# Antibody Fv mutations at the surface of a CheW-like domain

An aspartate, set just after a proline in a surface loop, lay within a site rich in acidic residues on the target, a CheW-like domain-containing protein from Bacteroidota. The binder was an antibody Fv, numbered sequentially along each chain.

Target sequence: MEKTKKPPMVSFSHFLEKFPVVELPITLAEEAHHAFSLKNDPLPALMIEQFILPLEVREVDDYTEFIPCMRIPDTQEFHAIIYWRAGLLNYQYTLACFTKKGELIDKRVIAGTFSDGQALTASVATIDEDWIISVVSGEAGAGQKLYDPSSSTAYQLELLPEGRIVNVSIE

Starting Fv: VH: EVKLVESGPELKKPGETVKISCKASGFTSDSYLINWVKQAPGKGLKWMGWIYVRYGIQTYADDFKGRFAFSLETSASTAYLQINNLKNEDTATYFCARGKGGGPAFYYWGQGTTLTVSS VL: DIVMTQAPATLSVTPGDRVSLSCRASQSIISELYWYQQKSHESPRLLLKYASTLLSGIPSRFSGSGSGSDFTLTINSVEPEDVGMYYCQNIYDSPPTFGGGTKLEIK

In silico complex, binder last:
């Protein structure tokens, strides 16, 4: 919700230009952020304040980094962006869908790390040409691989034509 | 491979109803749009709207709200365009088209159905 | 609705000519523009996406340029089989409007 004070003049279309359209399918794992960081122009602080921080559930500290990654190609009724958020101990890719006027429709963390204090879970997302998002998660211990396929879980999300993100039944 | 095959030519009189079919084959999922595009004789392309195959969600361009209805027969992988109370200006070729994903880019086109409406 | 304006309406050319087709959007669409070719009695065929990205199987003599509101389709050396209609399409906003088309013909 925008405050009543006059905001800085940052247009939604200039924000979108920070997120290149990329070909699908694409896999979003930790190492992919290096390519996005090298290729894409960084988000100015005002864009982060105006368009990113309202999406974040928890407080953002000085160590939190935001990298613009991509836009979903071929959208008609909405705009969909993906950004990288990294703190000291975790990272996330967030898919966020906006109306053409820049109002949030839906958002979902689709890949990243999660810790419950004892175990680290890592998730990798693949977005295919039909806008099916396949998320594979696995547990990793200290000093081990990021995830173990033998203990992994999987689920799918679907990006709908109107910009909502829904769960797909597990096969 | 994805293929869209439309029903054959139609000859109709004003006031009648027509139902044009678009049979889809080569799909591995039902997460896609079928778009309908009108092309009047000697004229350009005009987008009419889409139907999302998986859930039947529909959108119509403003000029096509009312007499035009999209529907599906999912068991036959077939989409339909129905035009009620036909008028002379409905004379056109009607294309179905599909993008990749839920987007409007039309990578796959049907061959077109020619509709002639005359007295 | 975003209005797409194509010019010229008709191009009469000699094989081997370099030609340029103009498409102008009524507002900025960044680079969210597709180009289609439609030959006589055929369905449209997608040539380029995102203003400049050539689809697989499309001859390299086709290219696209522009961003914002002004876009150009260029055919470097026209072939007789290039005769037909060319349409641009806005994919930035709904409705995904088409331009009026440019007819390419051989003298």
């Amino acid at each position: 919700m925008e405050k009543t004070k006059k905001p800085p003049m940052v247009s939604f279309s200039h924000f979108l230009e920070k997120f290149p359209v990329v070909e699908l399918p694409i896999t979003l794992a930790e190492e992919a952020h290096h390519a996005f960081s090298l290729k894409n122009d960084p988000l100015p602080a005002l864009m982060i304040e105006q368009f990113i921080l309202p999406l974040e559930v928890r407080e953002v500290d000085d160590y939190t980094e935001f990298i613009p990654c991509m836009r979903i190609p071929d959208t008609q009724e909405f705009h969909a962006i993906i950004y990288w958020r990294a703190g000291l101990l975790n990272y996330q890719y967030t898919l966020a869908c906006f109306t053409k006027k820049g109002e949030l429709i839906d958002k979902r963390v689709i890949a990243g790390t999660f810790s419950d204090g004892q175990a680290l879970t890592a998730s990798v997302a693949t977005i295919d040409e039909d806008w099916i998002i396949s998320v594979v998660s696995g547990e990793a211990g200290a000093g081990q691989k990021l995830y173990d396929p033998s203990s992994s879980t999987a689920y799918q999300l679907e990006l709908l034509p109107e910009g909502r993100i829904v769960n797909v039944s597990i096969e | 491979e994805v293929k869209l095959v439309e029903s054959g030519p139609e000859l109709k009189k004003p006031g009648e109803t027509v139902k044009i079919s678009c049979k889809a084959s080569g799909f591995t999922s039902d997460s896609y749009l079928i778009n309908w595009v009108k092309q009047a004789p000697g004229k350009g392309l005009k987008w009419m709207g889409w139907i999302y195959v998986r859930y039947g969600i529909q959108t119509y361009a403003d000029d096509f709200k009312g007499r035009f209805a999209f529907s599906l027969e999912t068991s036959a992988s077939t989409a339909y365009l129905q035009i009620n109370n036909l008028k002379n200006e409905d004379t056109a070729t009607y294309f179905c088209a599909r993008g990749k994903g839920g987007g409007p880019a039309f990578y796959y086109w049907g061959q077109g159905t020619t509709l002639t409406v005359s007295s | 609705d975003i209005v797409m304006t194509q010019a010229p309406a008709t191009l009469s050319v000699t094989p081997g000519d370099r030609v340029s087709l103009s498409c102008r959007a009524s507002q900025s669409i960044i680079s969210e523009l597709y180009w289609y070719q439609q030959k006589s009695h055929e369905s449209p065929r997608l040539l380029l996406k995102y203003a400049s990205t050539l689809l697989s199987g499309i001859p390299s003599r086709f290219s696209g340029s522009g961003s914002g509101s002004d876009f150009t389709l260029t055919i470097n050396s026209v072939e007789p089989e290039d005769v037909g209609m060319y349409y641009c399409q806005n994919i930035y906003d709904s409705p995904p409007t088409f331009g009026g088309g440019t007819k390419l013909e051989i003298k």

All structures, and all judgments of whether binding rose, fell or held steady, came from computation rather than measurement. Each trial was compared with the baseline, the best design up to that point.

## CDR-H2, CDR-H3 and neighbouring loops

In trial 1, heavy-chain R54L+R98K with light-chain Y50F was expected to weaken the complex greatly. Heavy-chain R54 and R98 had formed salt bridges with target E158 and D130. Light-chain Y50 had rested against target V21 and P73 and hydrogen-bonded to D74. The mutations removed a charge, reshaped another and deleted a hydroxyl, but without a reliable model of the complex their effects could not be separated.

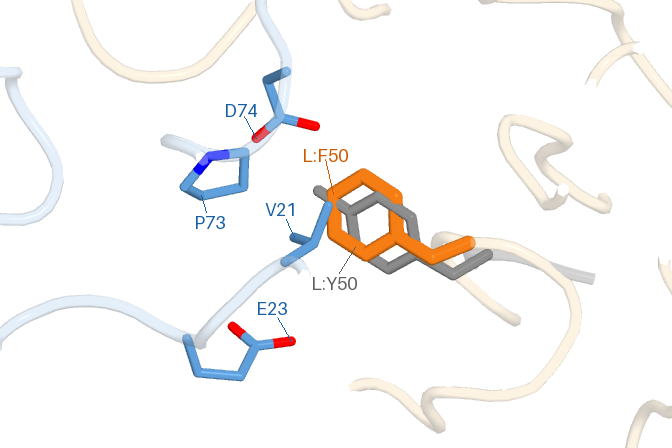
Light-chain Y50F with target V21, E23, P73 and D74, showing the old side chain in gray, the new in orange and the target in blue. Throughout, dashed lines are the polar contacts of just the one model drawn; the discussion ignores those that don't recur across predictions.

Trial 2 set heavy-chain K100I+G101P with light-chain Y34R against the baseline, and predicted binding was far inferior. Heavy-chain K100 had paired with target E129, G101 had hydrogen-bonded to its backbone, and light-chain Y34 had hydrogen-bonded to target D74. Isoleucine lacks charge and proline lacks a backbone NH, so both could have loosened the hold on E129, although the variant's placement was uncertain.

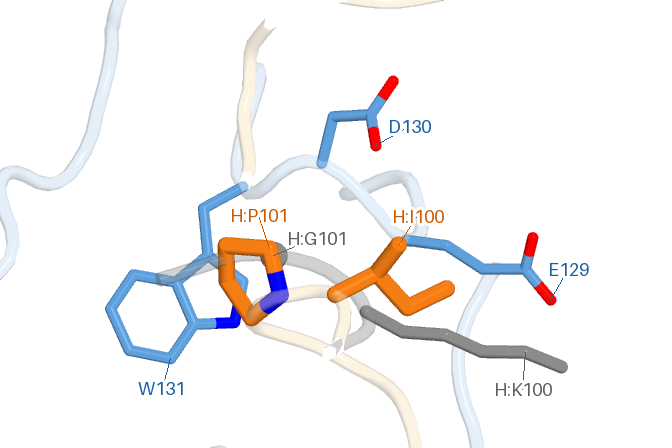
Heavy-chain K100I+G101P with target E129, D130 and W131.

For trial 3, heavy-chain R54Q+G103D with light-chain P96T, the computed consequence for binding was essentially no difference. The Fv nevertheless sat differently. Heavy-chain position 54 lost its salt bridge to target E158, and light-chain position 96 left target Q76. Heavy-chain D103 lay against target S11, whereas the glycine had grazed D74 and W131. The baseline was retained.

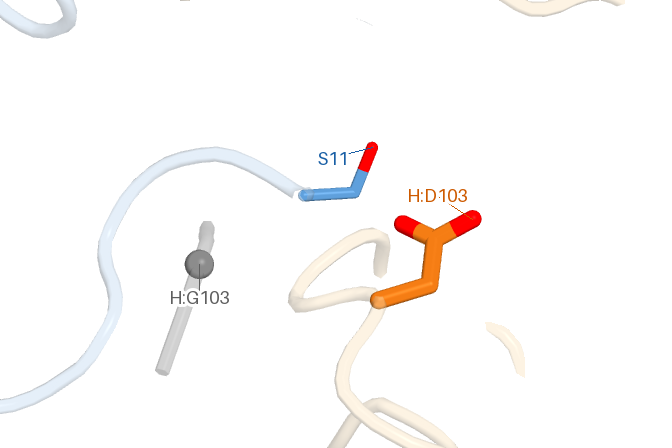
Heavy-chain G103D with target S11, the old binder superimposed on the new pose.

Upon heavy-chain P104H with light-chain E32Y+Y92S, in trial 4, the complex was predicted to form less readily. Heavy-chain P104 had lain against target D74 and Q76. Light-chain E32 had paired with target R71, while Y92 had contacted H79 and bonded through its backbone to K100. Losing a charge pair and an aromatic surface was a plausible cost, but no dependable pose emerged to confirm it.

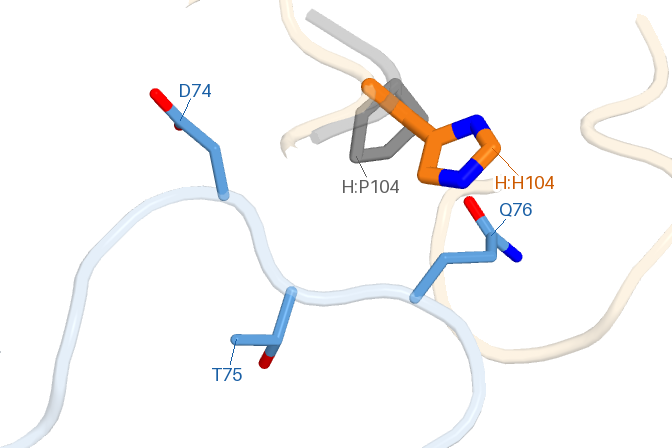
Heavy-chain P104H with target D74, T75 and Q76.

According to the model, heavy-chain S29R+G102D with light-chain I30N, trial 5, probably lowered affinity sharply. Heavy-chain S29 had hydrogen-bonded to target D130, G102 had skirted D74 and W131, and light-chain I30 had leaned on target E17. An added carboxylate near D74 might have been repelled, though the new contacts could not be established.

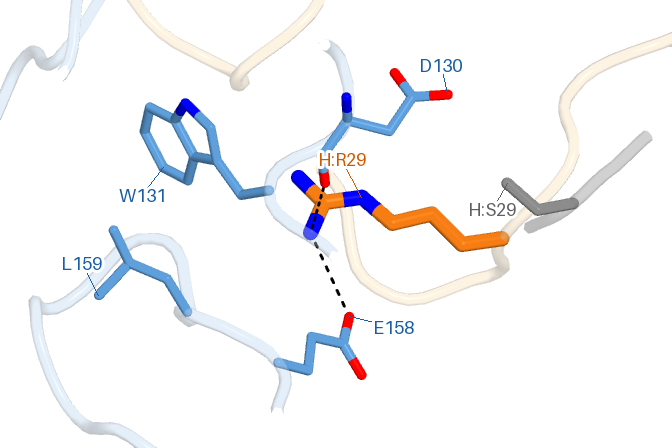
Heavy-chain S29R with target D130, W131, E158 and L159.

With heavy-chain Y52L+P104G and light-chain Y92R, in trial 6, the Fv was predicted to bind much worse. Heavy-chain Y52 had hydrogen-bonded to target E158 and covered L160 and P161. Its ring was removed together with those of heavy-chain P104, beside target D74 and Q76, and light-chain Y92, beside target H79. No trustworthy pose showed which loss mattered.

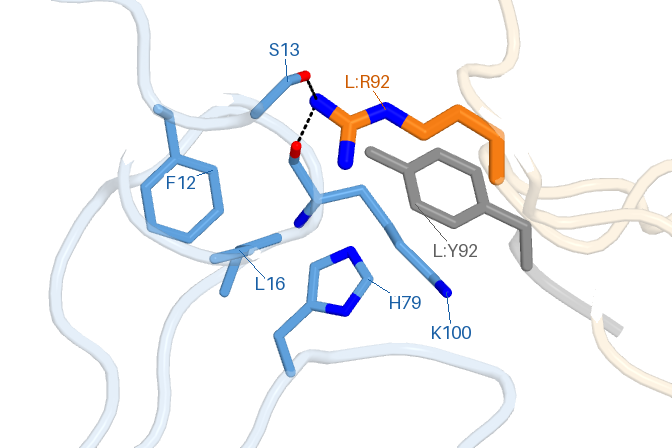
Light-chain Y92R with target F12, S13, L16, H79 and K100.

## Heavy-chain position 33 and CDR-L3

Heavy-chain L33F alone, trial 7, was expected to weaken the complex severely. The leucine had packed against target P161. Phenylalanine kept the nonpolar character but added a rigid ring, which these particular surroundings may not have accommodated. The variant could not be placed with confidence.

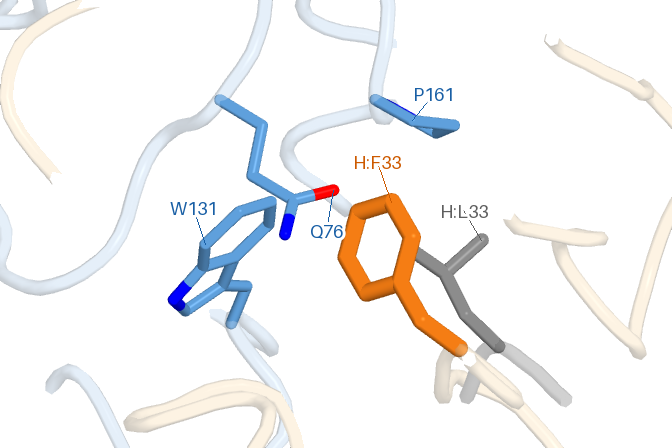
Heavy-chain L33F with target Q76, W131 and P161.

Trial 8 combined heavy-chain L33T with light-chain D93Q+S94W, and its computed binding was far inferior to the baseline's. Threonine offered less nonpolar surface to target P161. Light-chain D93 had contacted target K100, and S94 had hydrogen-bonded to E77, where tryptophan might have been too bulky. The pose remained unresolved.

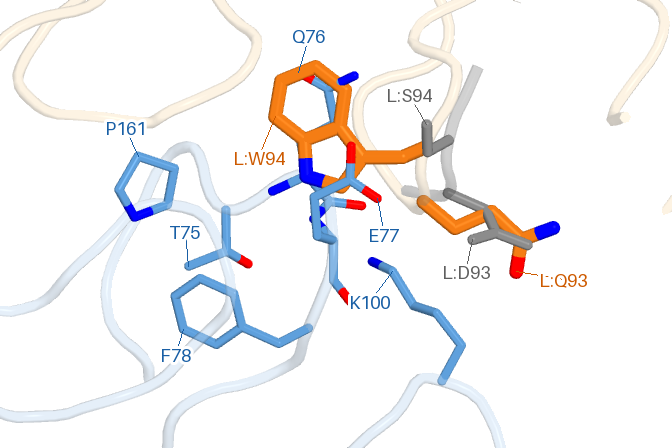
Light-chain D93Q+S94W with target T75, Q76, E77, F78, K100 and P161, the variant superimposed on the earlier design's pose.

For heavy-chain L33E, trial 9, the predicted consequence was a large loss in binding, again without a credible pose. A carboxylate replaced the hydrocarbon that had met target P161. Proline offers no compensating charge, so burying glutamate there was probably costly. The starting Fv remained the baseline.

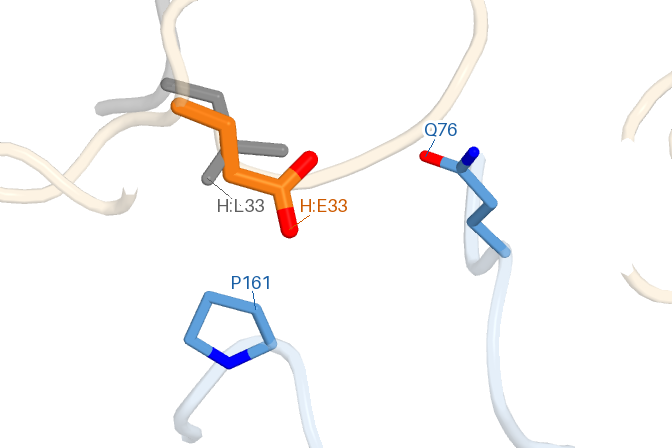
Heavy-chain L33E with target Q76 and P161.

## CDR-H1, CDR-H3 and CDR-L1

Upon heavy-chain S31R+G103S+P104G, in trial 10, the complex was predicted to form far more readily, and this variant became the baseline. Where heavy-chain S31 had hydrogen-bonded to target E158, arginine made a salt bridge and also lay along I132, suiting both the acid and its nonpolar neighbour. Heavy-chain S103, like the glycine, only brushed target D74 and W131. G104 exchanged the proline's packing on D74 and Q76 for a backbone hydrogen bond to D74, which proline could not have donated.

Elsewhere, heavy-chain W50 and Y107 gained hydrogen bonds to target E77 and D74, respectively. The salt bridges of heavy-chain R54 and R98 disappeared, as did the G101 backbone bond, suggesting that they were dispensable here. No single mutation could be credited, and P104G had also been part of the unfavorable trial 6.

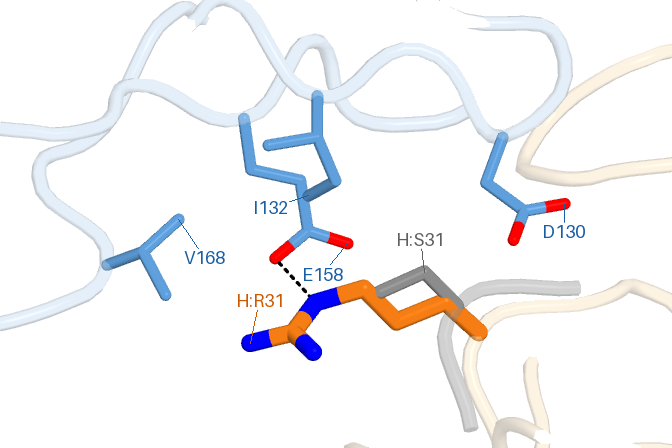
Heavy-chain S31R with target D130, I132, E158 and V168.

In trial 11, heavy-chain Y107A probably boosted affinity, according to the model, and was carried forward. The tyrosine's hydrogen bond to target D74 vanished, and alanine made no lasting contact. However, heavy-chain S103 now packed against and hydrogen-bonded to D74, and N35 bonded to target Q76, while K100 lost its packing on E129. Removing the ring may have let CDR-H3 settle more favorably.

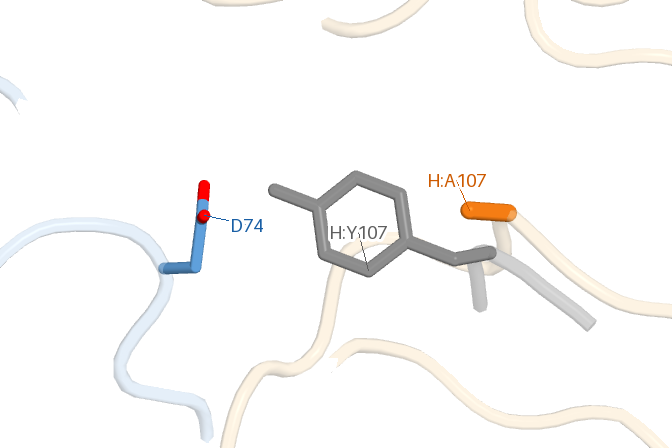
Heavy-chain Y107A with target D74.

With heavy-chain L33F+K100R and light-chain E32D, in trial 12, the Fv was predicted to bind better, and all three entered the baseline. Heavy-chain F33 kept the packing on target P161, and the shorter light-chain D32 kept the salt bridge to target R71. Heavy-chain R100 gave up the lysine's salt bridge, only grazing target D74 and E129. Light-chain K49 paired again with target E23, as in the starting model. Heavy-chain W50 left P161, and Y52 and S103 lost hydrogen bonds to E158 and D74.

These contacts did not readily explain the gain. The contrast with trial 7 suggested that tolerance of heavy-chain F33 depended on the other mutations present.

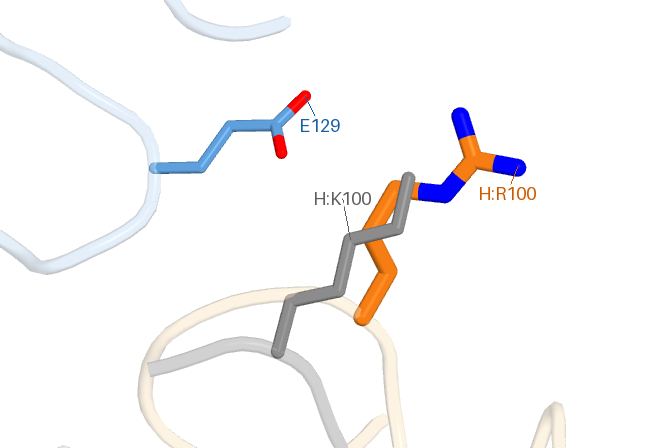
Heavy-chain K100R with target E129.

## CDR-L1, CDR-L2 and CDR-H2

Light-chain S31K, trial 13, was expected to leave the complex about as stable, and was not adopted. Neither residue touched the target consistently, so the added positive charge apparently found no partner despite the acidic site.

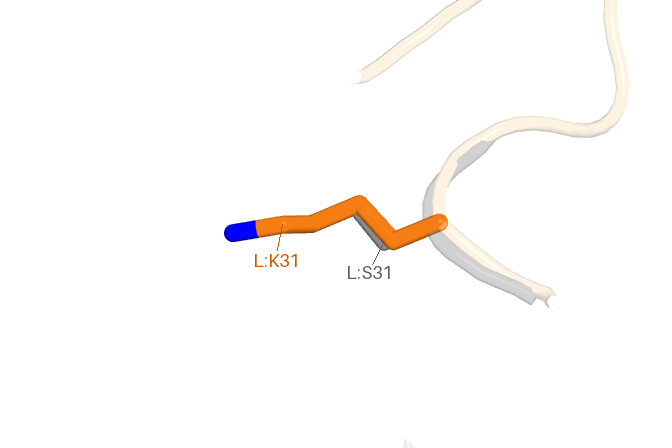
Light-chain S31K, with no target residue near enough to draw.

Trial 14 set light-chain Y50E against the baseline, and predicted binding was inferior. Glutamate still touched target V21, but lost the packing on P73 and the hydrogen bond to the D74 backbone, and brought negative charge close to D74. Light-chain Y92 also lost backbone bonds to target H79 and K100. Repulsion and lost packing probably outweighed the new contacts, which joined heavy-chain R100 to target E129, heavy-chain S103 to D74 and light-chain S94 to K100.

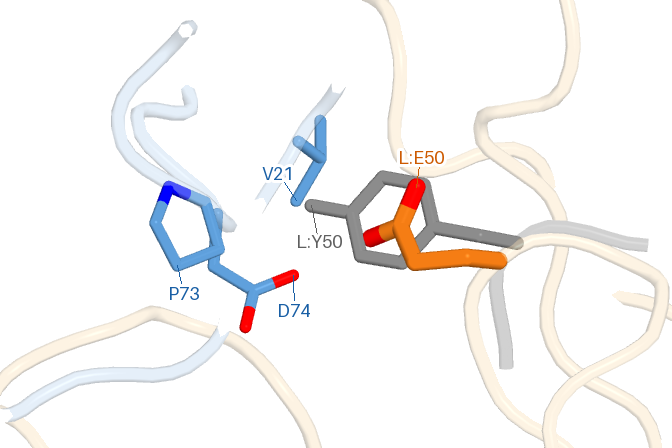
Light-chain Y50E with target V21, P73 and D74.

For heavy-chain Q58T, trial 15, the computed consequence was no appreciable difference, and the baseline stood. Neither side chain engaged the target steadily, consistent with a position outside the contact surface.

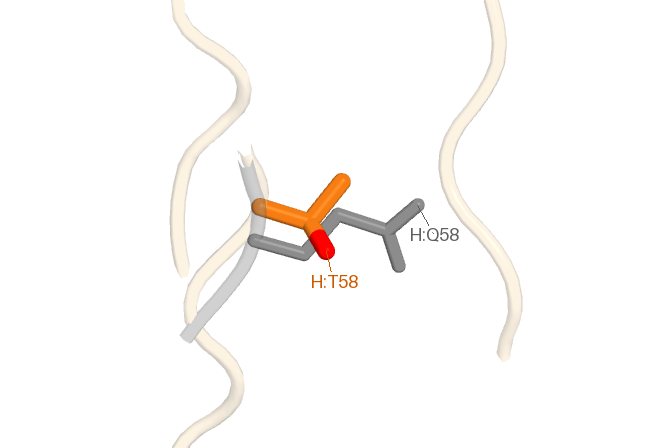
Heavy-chain Q58T, with no target residue near enough to draw.

## The assembled interface

The best design was that of trial 12, carrying heavy-chain S31R+L33F+K100R+G103S+P104G+Y107A and light-chain E32D. Its interface was modelled confidently, and it was predicted to bind far better than the starting Fv.

Final Fv: VH: EVKLVESGPELKKPGETVKISCKASGFTSDRYFINWVKQAPGKGLKWMGWIYVRYGIQTYADDFKGRFAFSLETSASTAYLQINNLKNEDTATYFCARGRGGSGAFAYWGQGTTLTVSS VL: DIVMTQAPATLSVTPGDRVSLSCRASQSIISDLYWYQQKSHESPRLLLKYASTLLSGIPSRFSGSGSGSDFTLTINSVEPEDVGMYYCQNIYDSPPTFGGGTKLEIK

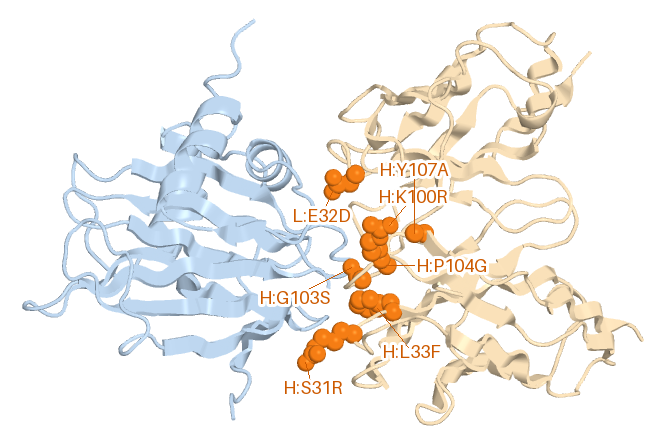
The final complex, with the target pale blue, the binder pale orange and side chains differing from the start as orange spheres.

On the heavy chain, the predictions favored arginine at 31 across target D130, I132 and E158, supported by hydrogen bonds from S29 to D130 and Y55 to E158. Heavy-chain F33, Y52 and Y55 covered target L160 and P161, while W50 bonded to E77. CDR-H3 fared best with small residues at 103, 104 and 107, although only position 107 was tested alone.

On the light chain, the favored design used Y34 and Y50 as hydrogen-bond donors around target D74, with Y50 also covering V21 and P73. Light-chain D32 and K49 complemented target R71 and E23. Light-chain I30 and Y92 supplied packing at target L16, E17 and H79, and D93 and S94 met K100 and E77.

The predictions argued against glutamate at heavy-chain 33 or light-chain 50, and against assuming that phenylalanine at heavy-chain 33 would suit every background. They favored donors and positive charge placed directly against the target's acids, with nonpolar surfaces over its prolines.